A methionine lies at the heart of this site, on a target helix where greasy side chains mingle with glutamines. The target is the nucleoid-associated protein CL917_10340 from Myxococcia, possibly just one domain of it, and the binder is a 66-residue minibinder with two helices.

Target sequence: MSSPDLGKMLEQAQRMQERMASLQEELALRRYEATSGGGMASAVVTGQLRVLELRIEPGLIQDGDAAMIQDLAAAAVNAALEKAQQGVQNELAQLQQSMGLPGVPGMGGGGR

Starting binder: MERRRAKDELRRLLRALAERAIRYARFLRRALRRGGPGSRYRYAQYFNYYEFYFQLIKILAELLDA

Structure prediction before any mutation:
Amino acid sequence: MSSPDLGKMLEQAQRMQERMASLQEELALRRYEATSGGGMASAVVTGQLRVLELRIEPGLIQDGDAAMIQDLAAAAVNAALEKAQQGVQNELAQLQQSMGLPGVPGMGGGGR
Amino acid sequence: MERRRAKDELRRLLRALAERAIRYARFLRRALRRGGPGSRYRYAQYFNYYEFYFQLIKILAELLDA
């Protein structure tokens, strides 16, 4: 068996790092939105899990129920964060699959 | 001589990847100290990034031994 070509392996690793860096930059721009309470609260977060927006229906504020406002706001933010986490996880899985990285049991052709 | 140059480039890449992995390890420590519901999402994301850089470092470090 021939020795591995170090230059080719180095180039592949550099491409993998570049694709990861590009993915991280792209995710910073992606937005994920979720609502709670049938739309009484909504939140927007980025793929880097930064909260950009939290909206509360004015009627909910006028009712003055601070506990309800707090519960619905937290629910909306958590729902948006969960969508973002799932989206990021899907992108990472695609990156690993497209580059043939070992270490994801059951996806690289081997069992657990 | 080209092999020596490639190994020097590989060491430089490994150092850069290690610095990124250390950065995310620090973010993981901070996420653990804060606690609360939102910090688990940050922990999971930082862990995924850390794992990616760690696995790449592991593969490349084996090339230096070859």
């Amino acid at each position: 068996m021939s020795s591995p070509d170090l230059g080719k392996m180095l180039e592949q690793a550099q491409r993998m790092q570049e694709r990861m860096a590009s993915l991280q930059e792209e995710l910073a721009l992606r937005r994920y939105e979720a609502t709670s309470g049938g739309g009484m609260a909504s939140a927007v977060v980025t793929g880097q899990l930064r909260v950009l927006e939290l909206r509360i229906e004015p009627g909910l504020i006028q009712d003055g129920d601070a506990a309800m406002i707090q519960d619905l706001a937290a629910a909306a933010v958590n729902a948006a964060l969960e969508k973002a986490q799932q989206g990021v996880q899907n992108e990472l899985a695609q990156l690993q699959q497209s580059m043939g990285l070992p270490g994801v049991p059951g996806m690289g052709g081997g069992g657990r | 001589m080209e092999r020596r140059r490639a190994k020097d480039e590989l060491r430089r890449l490994l150092r850069a990847l290690a610095e990124r992995a250390i950065r995310y390890a620090r973010f993981l420590r901070r996420a653990l100290r804060r606690g609360g519901p939102g910090s688990r999402y940050r922990y999971a994301q930082y862990f995924n990034y850390y794992e990616f850089y760690f696995q790449l470092i592991k593969i490349l470090a084996e090339l230096l031994d070859a």

All structures and binding effects described here are computed, and none has been measured. Each step mutates the parent sequence, meaning the best binder so far, and is ranked against it.

What happens when L10M in helix 1 is combined with Q45I in helix 2?

Prediction: The pair ranks higher and is carried forward. Binder M10 keeps target L10 and adds target L6. Binder I45 gives up glutamine's hydrogen bond to the target G47 backbone and rests against target L49, Q85 and V88. A branched hydrocarbon plausibly suits that largely nonpolar patch, though either mutation could supply the gain.

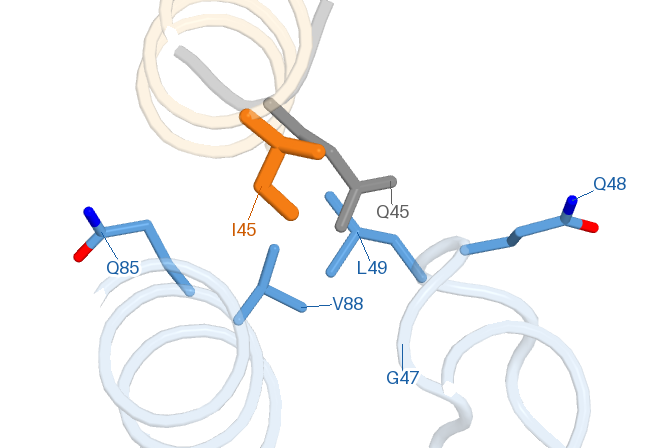
Q45I near target G47, L49, Q85 and V88, with the old side chain gray, the new one orange and target residues blue. These views use one predicted model apiece and draw its polar contacts as dashes; a bond that most other predictions lack is treated as absent in the text.

How does the binder respond to L13I, in helix 1?

Prediction: It ranks lower. Leucine meets target A13 and Q14, whereas isoleucine keeps only Q14. Branching next to the backbone may fit this spot less well.

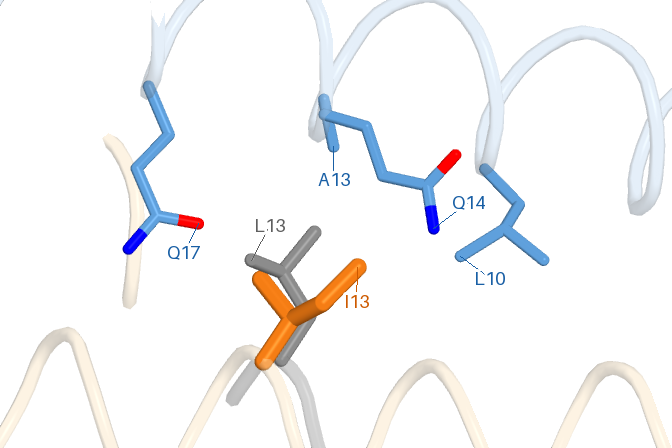
L13I beside target L10, A13, Q14 and Q17.

What does A6M do near the start of helix 1?

Prediction: The ranking is about level. Methionine keeps alanine's contact with target L6 and adds target G7, which apparently counts for little.

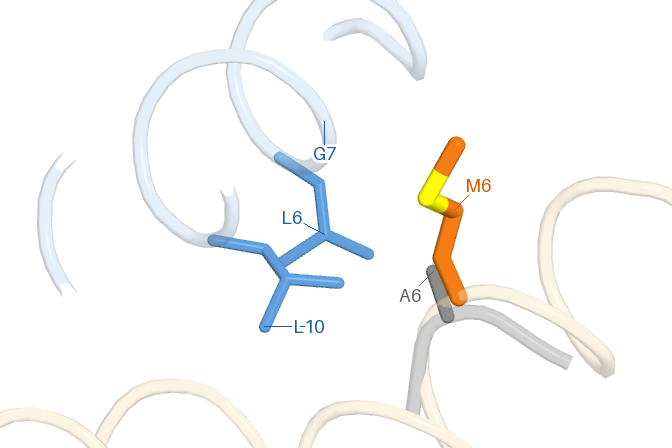
A6M with target L6, G7 and L10.

And if R3H accompanies L13I?

Prediction: This variant ranks lower. Binder H3 only grazes target S3 and L6, as arginine did. Binder I13 reaches target L10 and Q14 but again misses A13, so the isoleucine may be enough to explain the drop.

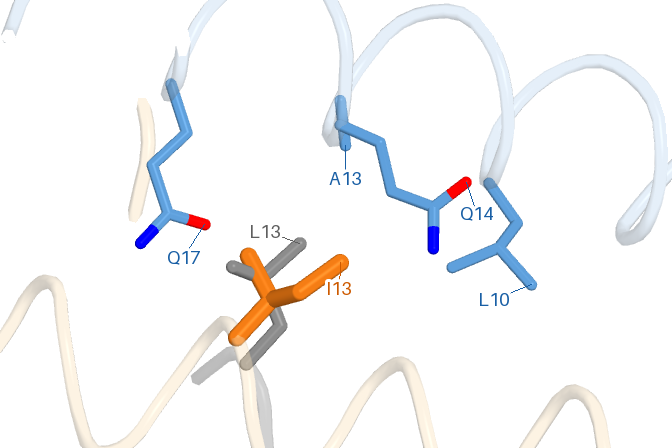
L13I among target L10, A13, Q14 and Q17.

What follows from A44I and F52N, both in helix 2?

Prediction: The design ranks far lower, and no reliable bound arrangement emerges. In the parent sequence, binder A44 touches target Q85, and binder F52 lies among target M16, M20 and M107. Small, polar asparagine probably suits those methionines poorly, but crowding by isoleucine could also contribute.

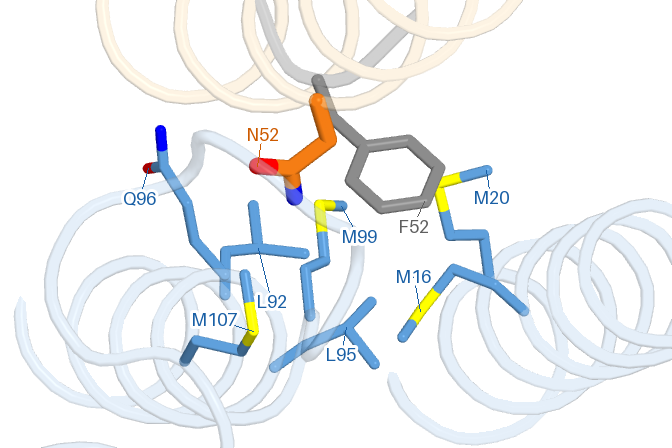
F52N with target M16, M20, L92 and M107.

Where do R3Q and R20G leave helix 1?

Prediction: Together they rank lower. Binder Q3 merely skims the target's first residues, and binder G20 loses arginine's faint contact with target Q17 and Q24. These marginal changes explain little; glycine may instead destabilize the helix.

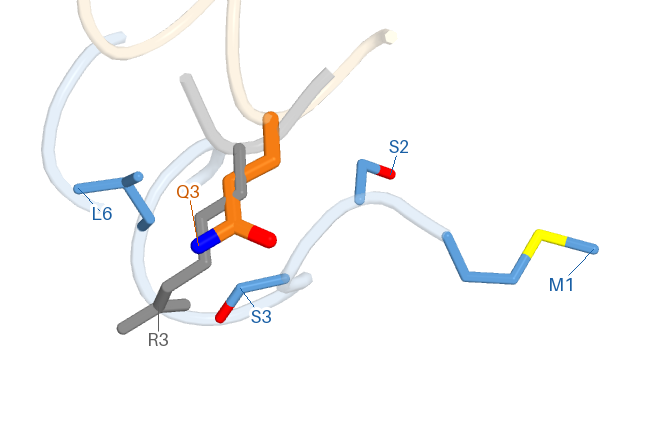
R3Q near target M1, S2, S3 and L6.

What is the effect of A6Y?

Prediction: Tyrosine ranks higher and joins the parent sequence. Where alanine touched only target L6, the ring spreads over target S3, L6 and G7. Since methionine reached G7 without benefit, the wider coverage extending to S3 may be what helps.

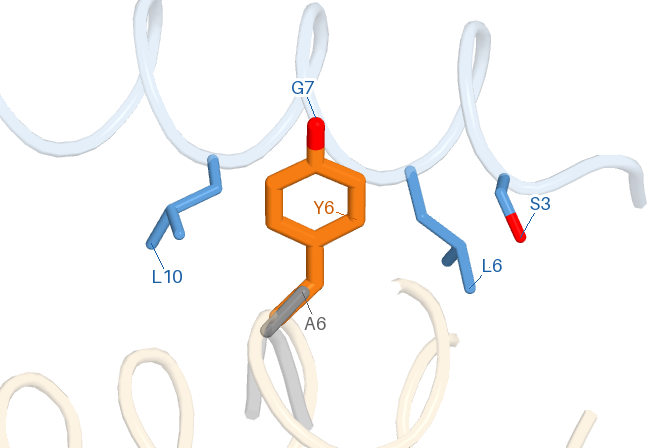
A6Y alongside target S3, L6, G7 and L10.

How do A16K in helix 1 and I59F in helix 2 fare?

Prediction: The combination ranks higher, and both are kept. Binder F59 retains isoleucine's contact with target V104 and adds target M9 and A13, linking a loop to a helix. Binder K16 only brushes target Q17. The ring's nonpolar contacts seem the likelier cause, but neither mutation is tested alone.

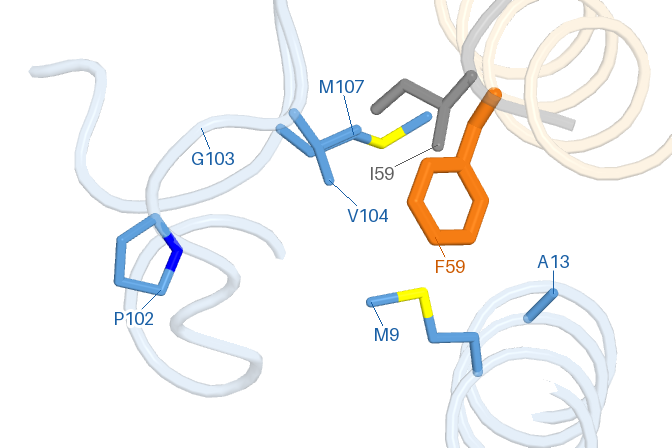
I59F with target M9, A13 and V104.

What comes of N48H and L56P in helix 2?

Prediction: They rank far lower. Binder H48 leaves target L92 to touch Q89 and hydrogen-bond with Q85. Binder P56 trades target A13 and Q17 for M20, keeping M16, while binder Y49 loses target M20 and binder F52 loses target M16. Proline lacks the backbone hydrogen a helix needs and may distort this central stretch.

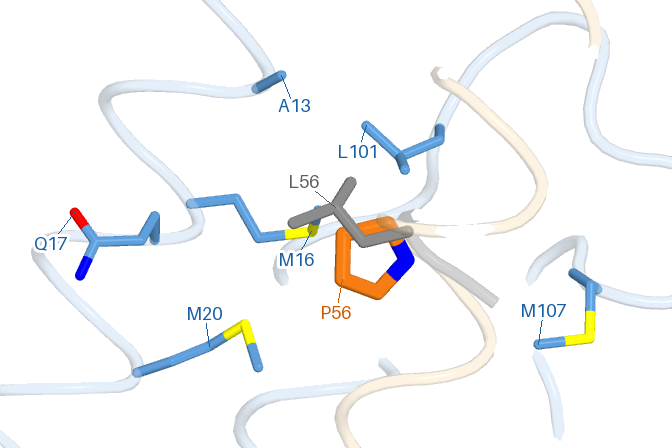
L56P near target A13, M16, Q17 and M20.

Suppose Y6L, I45T, Y49H and F59M are made together. What results?

Prediction: The set ranks lower. Binder L6 loses target S3, binder T45 loses target Q85, binder H49 loses target V88 and L92, and binder M59 loses target M9 and V104. Shrinking these side chains probably thins the nonpolar interface, though blame cannot be divided.

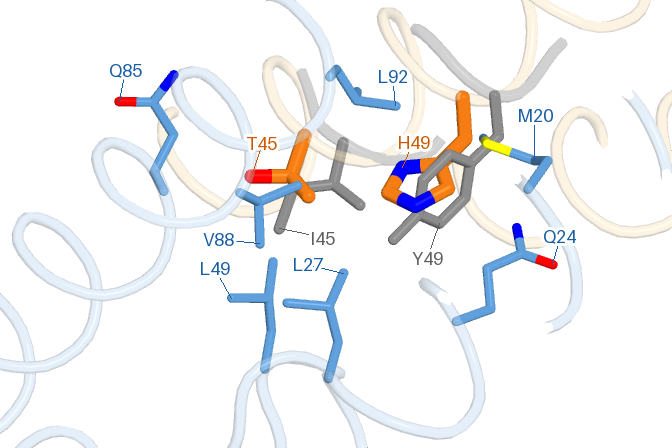
Y49H and I45T with target M20, Q24, L49, V88 and L92.

How does the group E2D, R20Q, Y41H and A44P compare?

Prediction: It ranks lower than the parent sequence. Binder positions 2 and 20 stay peripheral. Tyrosine at binder position 41 covered target L81, E82 and Q85, but histidine finds no lasting partner here. Binder P44 still meets target Q85, yet it may disturb the helical turn that positions H41.

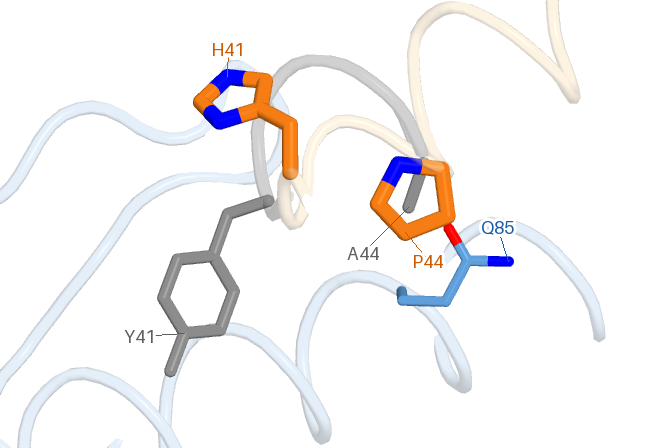
Y41H and A44P near target Q85, with the old binder laid onto the new pose.

What does F52L do on its own?

Prediction: Leucine ranks lower. It keeps target M20 but exchanges M16 and M107 for L92 and Q96, and binder Y49 slips off target M20. Being hydrophobic is apparently insufficient: a flat aromatic ring seems to fit the methionines better.

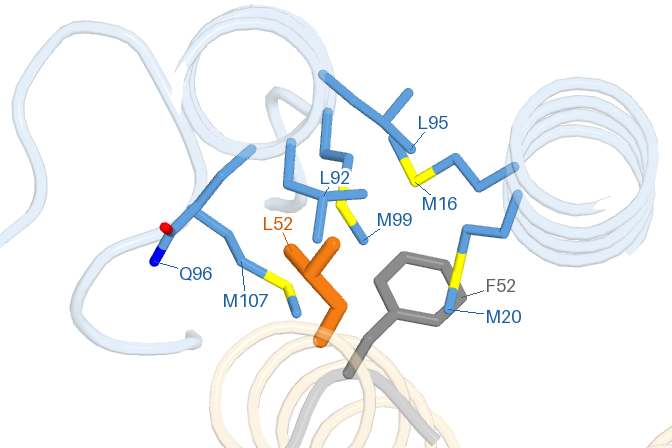
F52L among target M16, M20, L92, Q96 and M107.

What about A66L, at the binder's tail?

Prediction: The rank is essentially unchanged. Neither side chain makes steady contact with the target, so the extra hydrocarbon has nothing to cover.

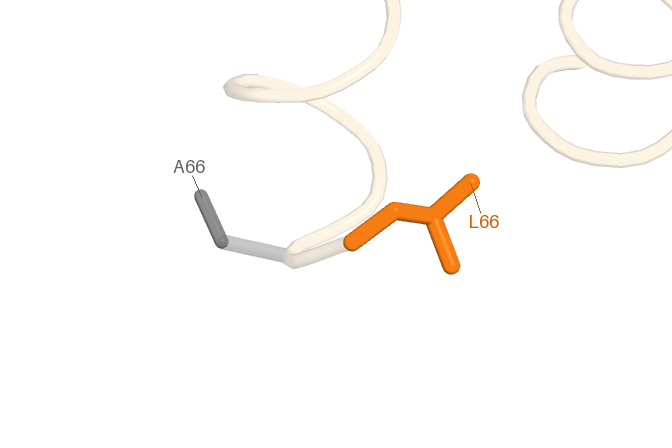
A66L with the old binder laid onto the new pose and no target residue close enough to draw.

How does helix 2 take R42F, I45A, L56Y and L63Q?

Prediction: The result ranks far lower, with no trustworthy model of the complex. In the parent sequence, binder R42 and I45 flank target L49, binder L56 meets target A13, M16 and Q17, and binder L63 meets target M1 and M9. Alanine could leave a gap, the rings could crowd, and glutamine brings polarity to a greasy spot.

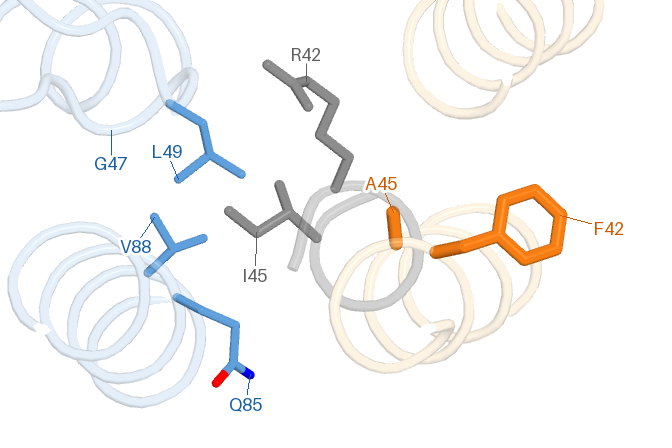
I45A and R42F near target G47, L49, Q85 and V88, with the variant laid onto the earlier design's pose.

What is the outcome of R3I, M10V, K16L and F52M?

Prediction: This variant ranks far lower. Binder I3 loses arginine's hydrogen bond to the target M1 backbone, and binder V10 leaves target L6 and scarcely reaches L10, although binder L16 settles against target Q17. Binder M52 abandons target M16 and M107, as leucine did. Several losses probably add up.

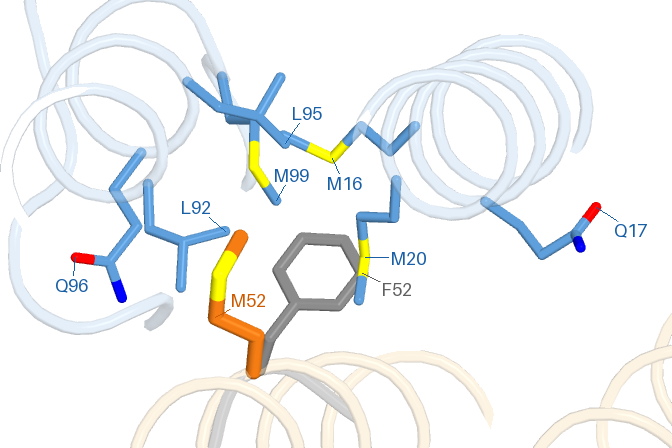
F52M with target M16, M20, L92, L95 and Q96.

How does Y6L behave alone?

Prediction: It ranks about the same, and tyrosine stays. Here leucine covers the same target residues, S3, L6 and G7, suggesting that coverage matters more than aromaticity at this position.

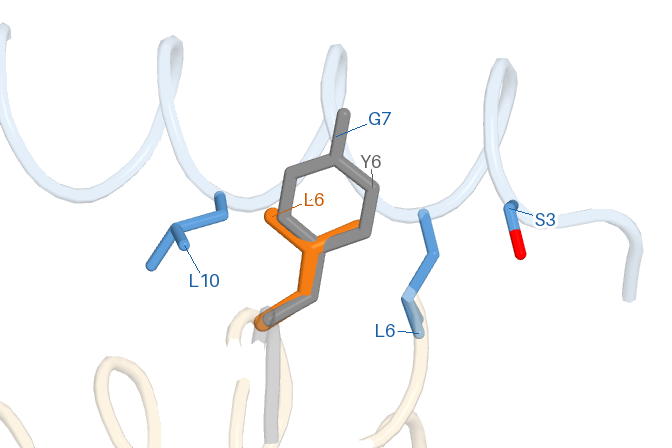
Y6L beside target S3, L6, G7 and L10.

What do E9Q in helix 1 and G38A, Y41H and Q55A in helix 2 produce?

Prediction: The group ranks higher and becomes the parent sequence. Binder Q9 keeps target L10, binder A38 sits more closely against target L81, and binder A55 remains peripheral. Binder H41 preserves tyrosine's contacts and hydrogen-bonds to target Q85. Binder R40 gains a salt bridge with target E82, and binder R42 a hydrogen bond to the target L49 backbone.

This polar network may explain the gain, though no mutation is isolated. Histidine lost contact in the step that included A44P, so its fit seems to depend on its surroundings.

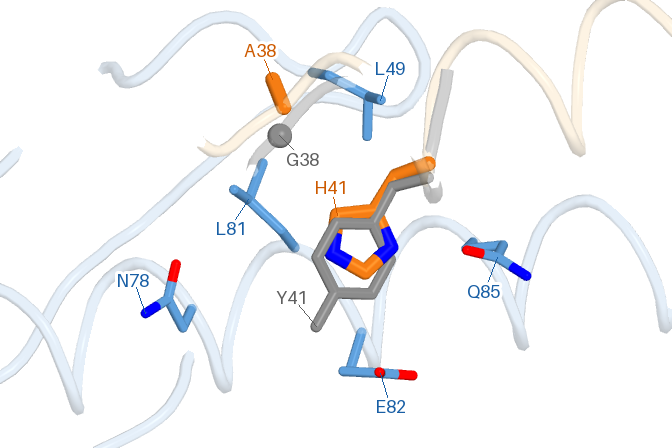
Y41H and G38A with target L81, E82 and Q85.

Where does Y49W, in the middle of helix 2, place the design?

Prediction: Tryptophan ranks lower. It keeps target M20, Q24 and L92 but swaps V88 for L23. Binder F52 loses target M107, and the salt bridge to target E82 disappears, suggesting that the larger ring shifts the helix.

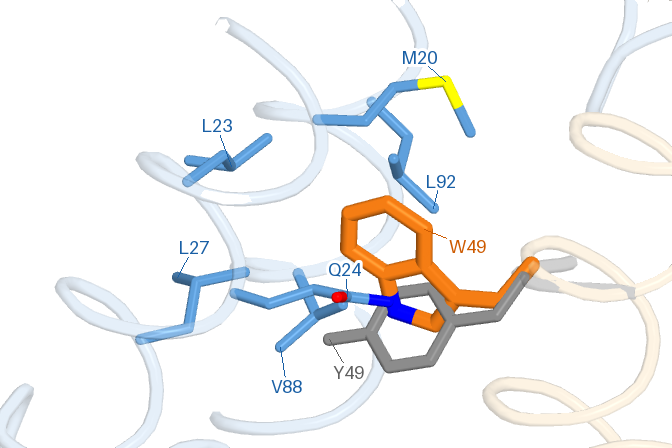
Y49W among target M20, L23, Q24, V88 and L92.

What does Y53F change?

Prediction: The design ranks lower. The ring still meets target M20, but without the hydroxyl its hydrogen bond to target Q24 is gone. That bond probably helps seat the helix, since binder Y49 also loses target V88.

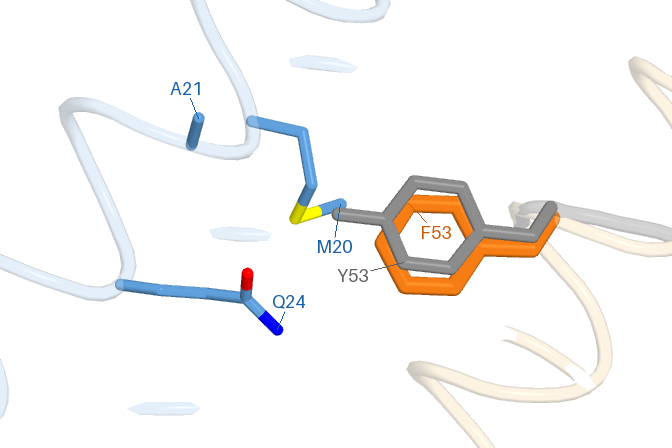
Y53F with target M20, A21 and Q24.

The best design overall carries A6Y, E9Q, L10M, A16K, G38A, Y41H, Q45I, Q55A and I59F. It ranks far higher than the start, and its interface is predicted with confidence.

Final binder: MERRRYKDQMRRLLRKLAERAIRYARFLRRALRRGGPASRHRYAIYFNYYEFYFALIKFLAELLDA

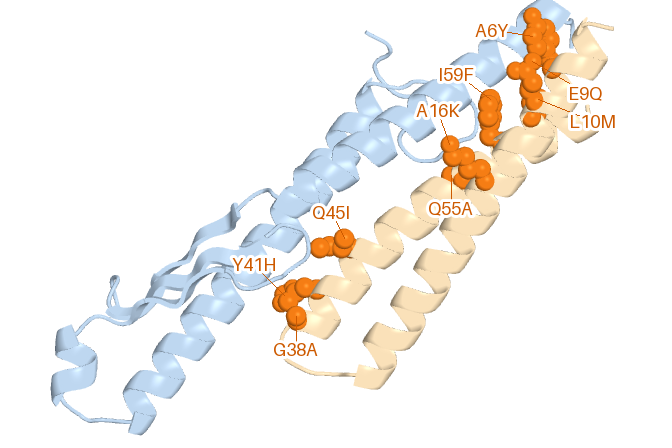
The whole final complex, with the target pale blue, the binder pale orange and side chains that differ from the start as orange spheres.

The predictions favor an aromatic center on binder helix 2: F52 against target M16, M20 and M107, Y49 spanning target M20 to V88 and L92, and Y53 offering its hydroxyl to target Q24. On helix 1, they favor leucine at binder position 13 and a side chain at position 6 that covers target S3, L6 and G7, as tyrosine or leucine can.

With less certainty, because these arrive in groups, they favor nonpolar binder M10 by target L6 and L10, I45 by target L49 and V88, and F59 by target M9 and V104. The same caution applies to the polar edge, where binder R40, H41 and R42 pair with target E82, Q85 and the L49 backbone.

The predictions argue against replacing the central rings and against isoleucine at binder position 13. Proline or glycine introduced within the helices appears only in lower-ranked variants, and added bulk at the tail brings no expected benefit.